Mutating a minibinder against the phosphatidylethanolamine-binding protein of Pomacea canaliculata

The binder covered a patch of β-strands on its target, the phosphatidylethanolamine-binding protein of Pomacea canaliculata. Hydrophobic side chains lined this surface, with arginines and loops around it, and the 71-residue minibinder lay against it mainly through its own strands. All structures and binding effects described here came from computation rather than measurement.

The target sequence was: MVKYPGGIDVTPGMVLTPTQVKDKPDVSFNADPDSYYTLIMHGTLSFGEIQHWLVVNIPGGDVTKGEEMTAYRGSGPSEGTGLHRYIFLVYRQSGKQEFDIPLIPFNRRQARRNHKVRTLVVRYGLQELVAGNFYQAEYDDYVPIARSTLVD

The starting binder was: QIVIIIVLLDEDSPYVLIFVVDEKKKVTEVYAIPKDENYKKRIKKIVKMVSEKTGKKVEIKIFDDEEKDDD

Computed backbone of the complex, before any changes:
């Protein structure tokens, strides 16, 4: 379950606006209380994936208690490029582990580029894909506002 | 009552994502399968399995990247 502020429950393929998804959603899934999970949100581009959110070592499915490695940034598709897909994936980890990856704060864009989910899965032995969802979004007037918060 | 299977195809990804969605529009299962020469067979197997397990009619929706004429 992916629920955005304003009572928006994401269904697969739902069309949302950047305004509607500007703040991080509540994410819930069927979780083993003794397991740790990785949540990945990524967008698709012509040459790769953009990482919008990465939370690791999520204990028992409580995303708020995980380690946020990439701070949430909502959709920011370029004007005139149509609908883009924004995908949530949750993997069960083999256990709690150290993720030797850089922290990406909310105001950084370039470090989010070229992040392949497959690379993360292989490197950290993410055992099992347990949950997923996606929405679509295209440019709206919030996109330039969101971009004004970037330092790069 | 029906179950919806959503197939997400992305030309830039080596994988196909499959979302199984119940009548309350909740994702109950997710699969990532390799986009090899047999992926269509694997989709059909997943559809059959879901139909048998639930006893419900299955509707398939495909999200495919459209071929662009204007390269």
């Amino acid at each position: 379950m992916v629920k955005y502020p304003g009572g928006i429950d994401v269904t697969p393929g739902m069309v949302l606006t950047p305004t509607q998804v500007k703040d991080k959603p509540d994410v819930s899934f069927n979780a083993d209380p003794d397991s740790y999970y990785t949540l990945i949100m990524h967008g698709t581009l012509s040459f790769g994936e953009i990482q919008h959110w990465l939370v690791v070592n999520i204990p028992g499915g409580d995303v708020t208690k995980g380690e946020e490695m990439t701070a949430y940034r909502g959709s920011g598709p370029s004007e005139g490029t149509g609908l883009h897909r924004y995908i949530f994936l949750v993997y069960r980890q083999s256990g709690k582990q150290e993720f030797d990856i850089p922290l990406i704060p909310f105001n950084r864009r370039q470090a989010r580029r070229n992040h392949k989910v497959r690379t993360l899965v292989v490197r950290y032995g993410l055992q099992e894909l347990v949950a997923g969802n996606f929405y679509q979004a295209e440019y709206d007037d919030y996109v330039p506002i969101a971009r004004s918060t970037l330092v790069d | 009552q029906i179950v919806i299977i959503i197939v997400l195809l992305d030309e830039d990804s080596p994988y196909v994502l499959i979302f199984v969605v119940d009548e309350k529009k909740k994702v109950t299962e997710v699969y990532a399968i390799p986009k090899d020469e047999n992926y269509k067979k694997r989709i059909k197997k997943i559809v059959k399995m879901v139909s048998e397990k639930t006893g419900k009619k299955v509707e398939i929706k495909i999200f495919d990247d459209e071929e662009k004429d204007d390269d």

Each round mutated the parent sequence, meaning the best design up to that point, and was judged against it.

The first round changed Tyr15 to Asp in the binder's second strand, where the tyrosine lay against target Arg118 and hydrogen-bonded to it. When this mutation was modeled, the complex was greatly destabilized. No reliable pose emerged, so the new contacts were unknown. The ring may have supplied packing that a short carboxylate could not replace in this sequence.

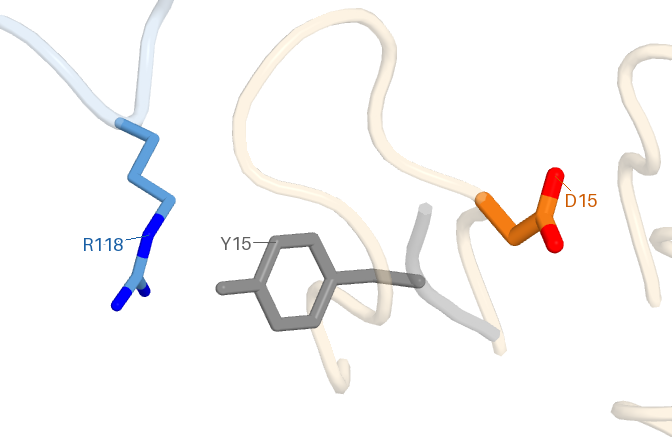
Tyr15 to Asp beside target Arg118, with the old side chain gray, the new one orange and target residues blue. Only one of the repeated predictions is pictured each time, with dashes for its possible hydrogen bonds; the text follows the consensus of the predictions, so the two can differ.

The second round combined Lys68 to Gly with Asp69 to Lys in the binder's C-terminal tail, where neither residue held a steady contact. For this binder, predicted association was on par with the parent sequence. The pose shifted and binder Val30 picked up target Val130, but the new residues stayed unengaged, which probably explained the indifference.

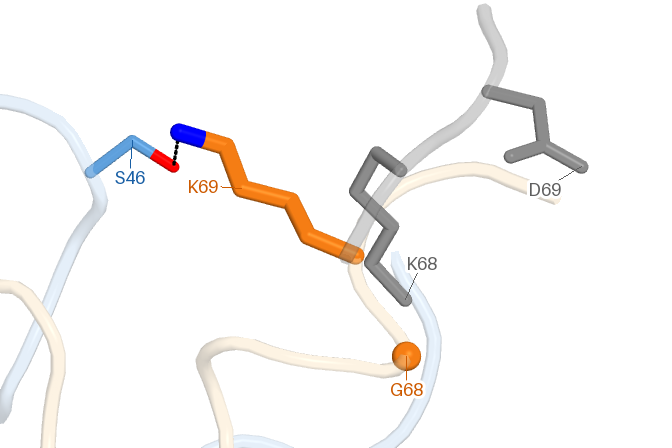
Lys68 to Gly and Asp69 to Lys near target Ser46, with the old binder superimposed on the new pose.

The third round changed Phe63 to Gln in the fourth strand. The phenylalanine rested on target Gly13, Phe134 and Gln136, and its backbone hydrogen-bonded to Arg85. According to the prediction, the variant bound much as the parent sequence did. In a shifted pose, glutamine hydrogen-bonded to target Arg85 and packed against it and Phe134. Binder Ile6 and Leu8 lost contacts while Ile5 and Val30 gained others, so the changes may have balanced.

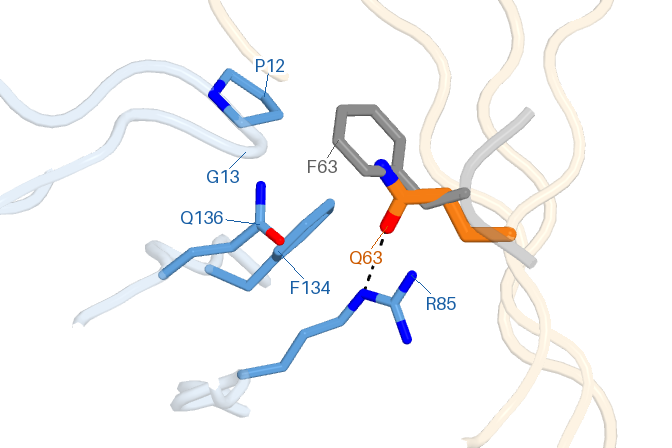
Phe63 to Gln among target Pro12, Gly13, Arg85, Phe134 and Gln136.

The fourth round changed Asp12 to Ala in the loop after the first strand, where the aspartate only grazed target Leu45, Ser46 and Phe47. Set against the parent sequence, the variant's computed binding was essentially indistinguishable. Alanine settled on target Gly48, apparently trading one minor contact for another.

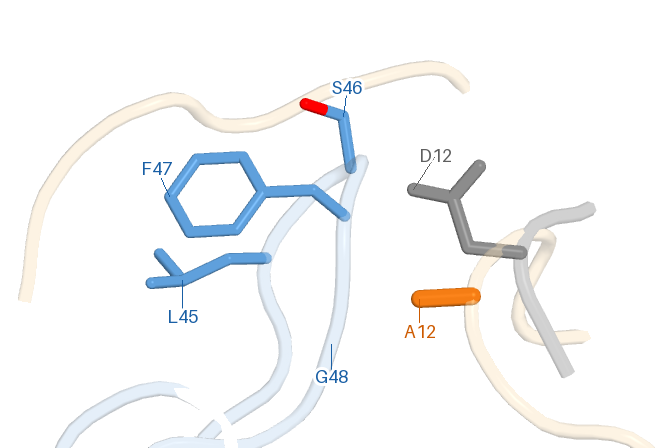
Asp12 to Ala beside target Leu45, Ser46, Phe47 and Gly48.

The fifth round changed Leu8 to Ile in the first strand, where the leucine sat against target Arg85, Ile87 and Phe134. The variant was expected to bind about as well as the parent sequence. Isoleucine kept Arg85 and Phe134 but lost Ile87, while binder Asp10 gained a salt bridge to target Arg85 and binder Val30 reached target Val130. Either aliphatic shape seemed acceptable.

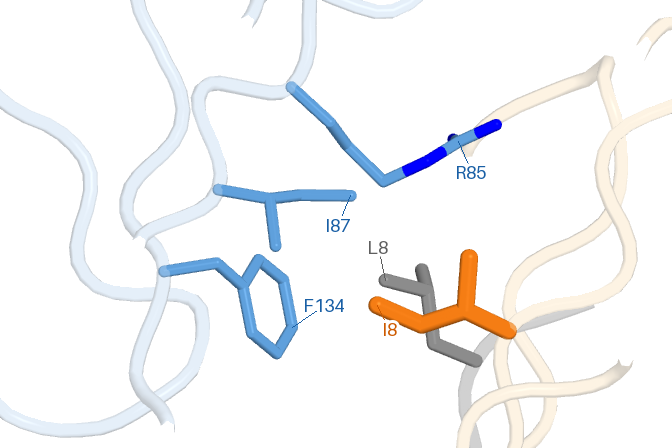
Leu8 to Ile against target Arg85, Ile87 and Phe134.

The sixth round changed Lys26 to Arg, at a loop position that leaned on target Met1. Following this mutation, the binder was predicted to bind about as strongly as before. Arginine kept the positive charge but hardly reached Met1, suggesting that this peripheral contact mattered little.

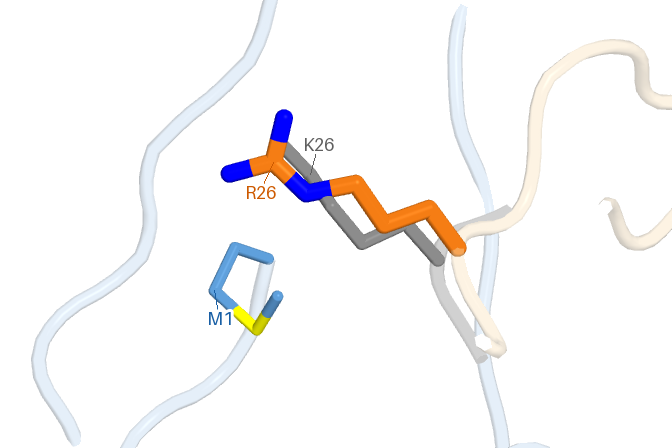
Lys26 to Arg near target Met1.

The seventh round changed Phe63 to Tyr, revisiting the ring that lay on target Gly13, Phe134 and Gln136. When this was modeled, the complex was largely unaffected. Tyrosine preserved that packing and the backbone bond to target Arg85, although binder Tyr15 lost its hydrogen bond to target Arg118. Like the glutamine result, this suggested a position tolerant of polar groups.

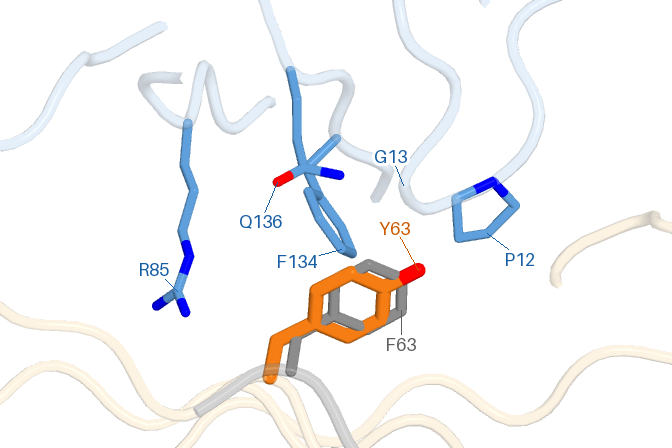
Phe63 to Tyr among target Pro12, Gly13, Arg85, Phe134 and Gln136.

The eighth round paired Pro14 to Glu with Leu17 to Thr. The loop proline had no stable partner, whereas the leucine, in the second strand, packed against target Ile87 and Leu89. For the double mutant, predicted association was favored over the parent sequence, and it became the new parent. Glu14 formed a salt bridge with target Lys116, while Thr17 only brushed Leu89. Binder Asp10 also paired with target Arg85, and binder Tyr15 gave up its hydrogen bond to target Arg118. The new charge pairs may have outweighed the lost packing, but neither mutation was tested alone.

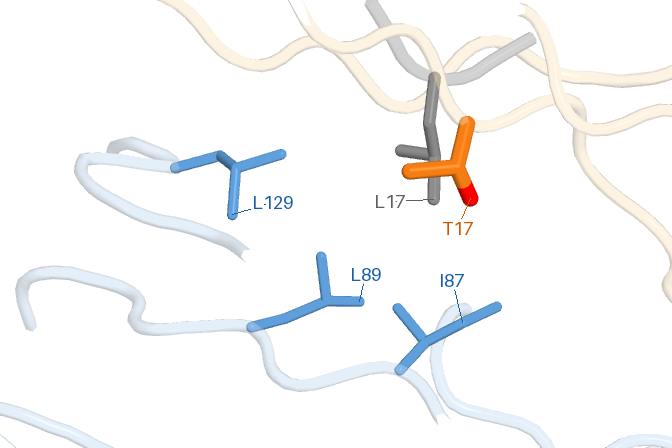
Leu17 to Thr near target Ile87, Leu89 and Leu129.

The ninth round changed Glu67 to Gly, another tail residue without a lasting contact. According to the prediction, this variant bound about the same as the parent sequence. Glycine skimmed target Thr44, Leu45 and Ser46, binder Asp69 formed a salt bridge with target Arg113, and Asp71 made a backbone hydrogen bond to target Tyr86. Such contacts from a presumably mobile tail seemed to add little.

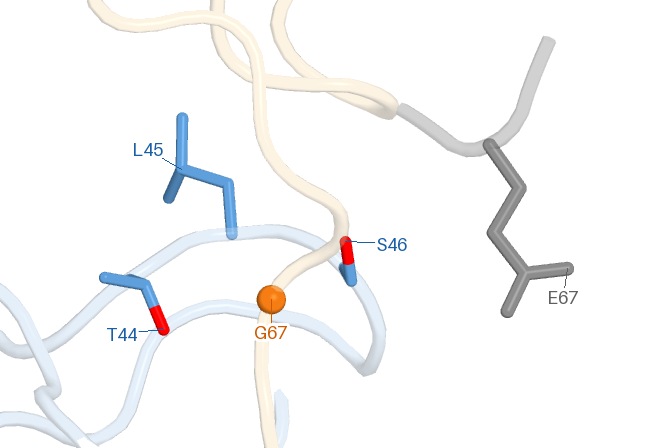
Glu67 to Gly near target Thr44, Leu45 and Ser46, with the old binder superimposed on the new pose.

The tenth round combined Ile6 to Leu, in the first strand, with Phe63 to Gln. Both old residues touched target Phe134, and the phenylalanine also met Arg85 and Gln136. Compared with the parent sequence, computed binding was inferior. Leucine packed against target Pro12 and Phe134, but glutamine made only glancing contact with the ring's former partners. Looser packing was a plausible cause, yet glutamine had been tolerated in the starting binder, so neither mutation could be singled out.

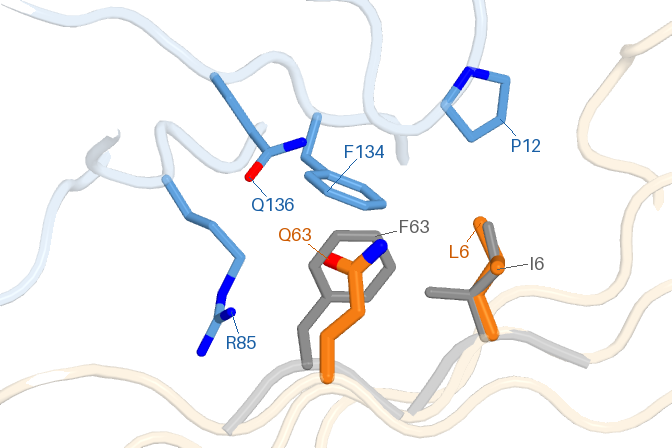
Ile6 to Leu and Phe63 to Gln near target Pro12, Arg85, Phe134 and Gln136.

The eleventh round changed Asp10 to Arg and Glu14 to Leu in the same loop. The aspartate touched target Thr44 and paired with Arg85, and the glutamate paired with Lys116. The variant was expected to bind less avidly than the parent sequence. Arg10 still touched Thr44, Leu14 found no steady partner, and both salt bridges were gone. Removing acids from beside basic target residues probably accounted for the decline, though their separate shares were unknown.

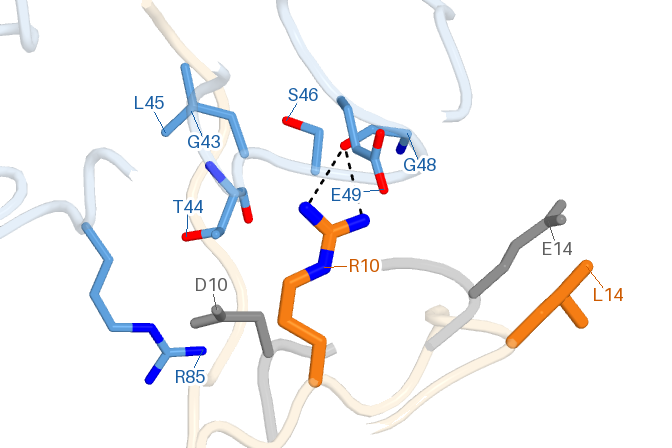
Asp10 to Arg and Glu14 to Leu, with target residues including Thr44, Glu49 and Arg85.

The twelfth round changed Asp69 to Lys alone, at a tail position with no persistent contact. Following this charge reversal, predicted binding was about as strong as before. Lysine likewise stayed free, so the target probably sensed neither charge.

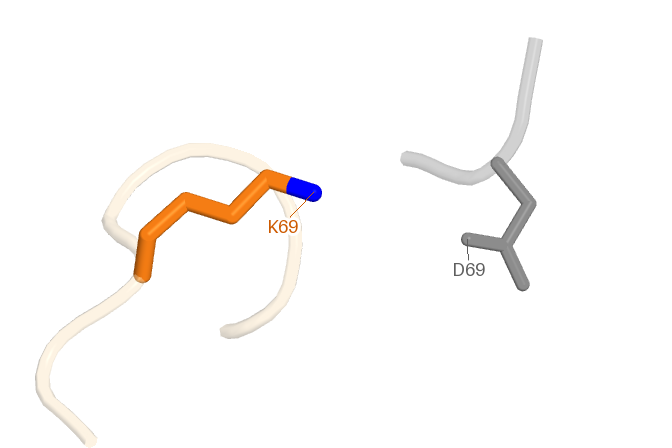
Asp69 to Lys, with the old binder superimposed on the new pose and no target residue near enough to draw.

The thirteenth round changed Lys68 to Gly alone, removing a similarly unengaged side chain. When this was modeled, the stability of the complex was essentially unchanged. Glycine made no steady contact either, consistent with a tail that contributed little.

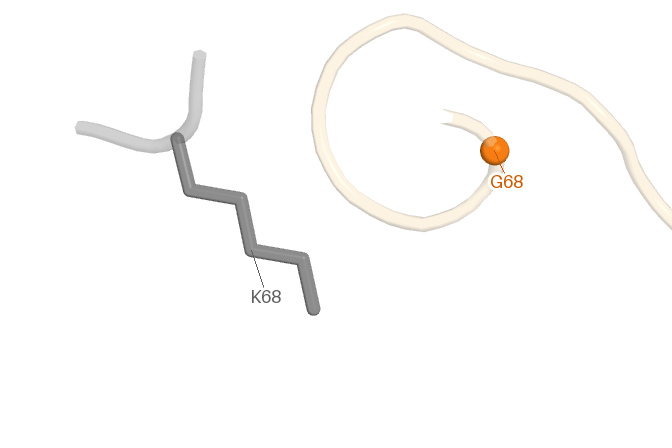
Lys68 to Gly, with the old binder superimposed on the new pose and no target residue within drawing range.

The fourteenth round changed Val30 to Met in the third strand, where the valine lay on target Leu129, Ala131 and Gly132. For this binder, predicted association was disfavored relative to the parent sequence. Methionine kept those partners and added Val130, and binder Glu11 gained contacts with target His42 and Ile87. These gains did not explain the result, although a compact, β-branched residue may better suit a strand lying over small side chains.

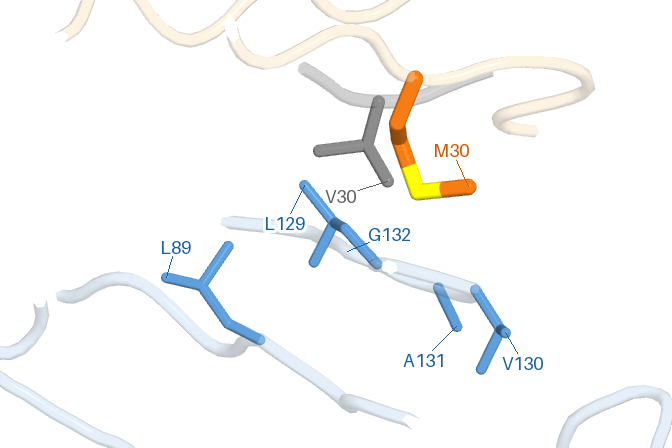
Val30 to Met against target Leu89, Leu129, Val130, Ala131 and Gly132.

The fifteenth round combined Glu14 to Gln with Phe19 to Tyr. The glutamate paired with target Lys116, and the phenylalanine, in the second strand, covered target Gly132, Asn133 and Phe134. According to the prediction, the variant bound far worse than the parent sequence. Gln14 lost the salt bridge and merely grazed target Arg118, while Tyr19 kept the ring's partners. The first strand also repacked: binder Ile6 and Leu8 left target Phe134, Leu8 lost Ile87, and Ile5 and Val7 moved in. The missing charge, the added hydroxyl or both could have been responsible.

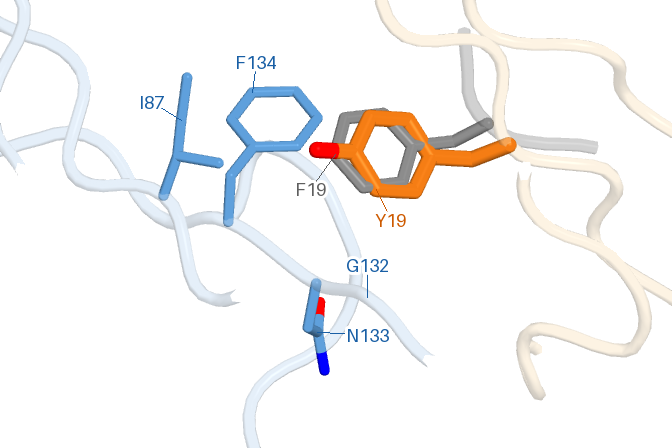
Phe19 to Tyr near target Ile87, Gly132, Asn133 and Phe134.

The sixteenth round changed Tyr15 to Asp again. In this parent, the tyrosine hydrogen-bonded to target His42 and rested on Leu89 and Val117. Set against the parent sequence, the variant's computed binding was superior, and the mutation was kept. Aspartate packed against target Arg118 and formed a salt bridge with it. The contrast with the first round suggested that Glu14 and Thr17 had altered the setting, perhaps holding the strand so that a short acid could reach the arginine.

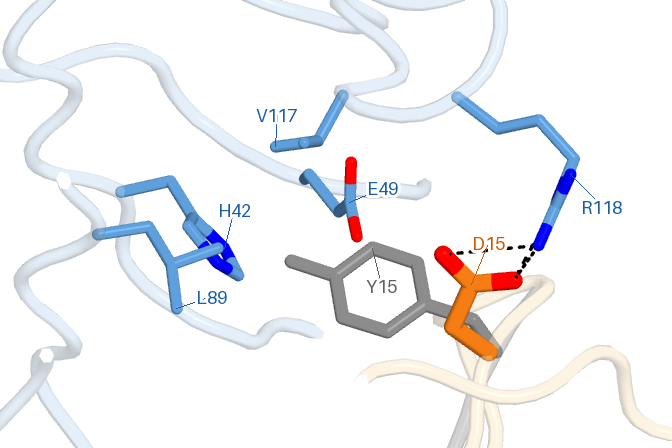
Tyr15 to Asp among target His42, Glu49, Leu89, Val117 and Arg118.

The best design overall thus carried Pro14 to Glu, Tyr15 to Asp and Leu17 to Thr. It had a confidently modeled interface and was predicted to bind far better than the starting binder.

Its sequence was: QIVIIIVLLDEDSEDVTIFVVDEKKKVTEVYAIPKDENYKKRIKKIVKMVSEKTGKKVEIKIFDDEEKDDD

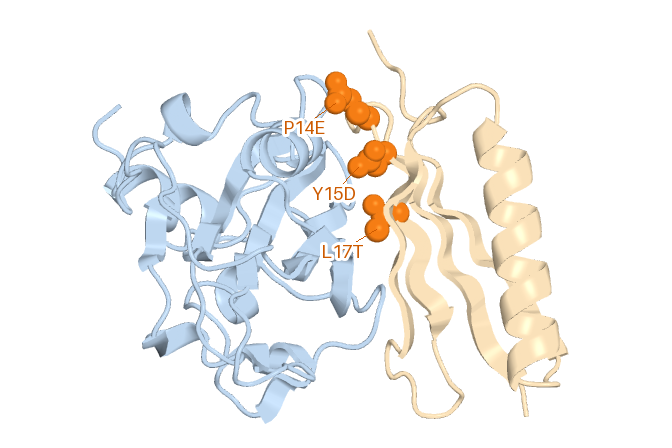
The whole final complex, with the target pale blue, the binder pale orange and side chains that differ from the start as orange spheres.

Taken together, the predictions favored a hydrophobic center bordered by acidic side chains. Binder Ile6, Leu8, Phe19 and Phe63 gathered around target Phe134, and Val30 covered target Leu129, Ala131 and Gly132. Position 8 accepted either leucine or isoleucine, and position 63 tolerated tyrosine or glutamine in the starting binder, whereas position 30 preferred valine to the longer methionine. At the border, binder Asp10 and Asp65 paired with target Arg85, Glu14 with Lys116, and Asp15 with Arg118. Tail positions 67 to 69 and position 26 offered little leverage.

The predictions argued against removing the acids at positions 10 and 14 together, and against combining Leu6 with Gln63 or Gln14 with Tyr19. They favored aspartate at position 15 in the company of Glu14 and Thr17, and strongly disfavored it in the starting sequence that lacked them.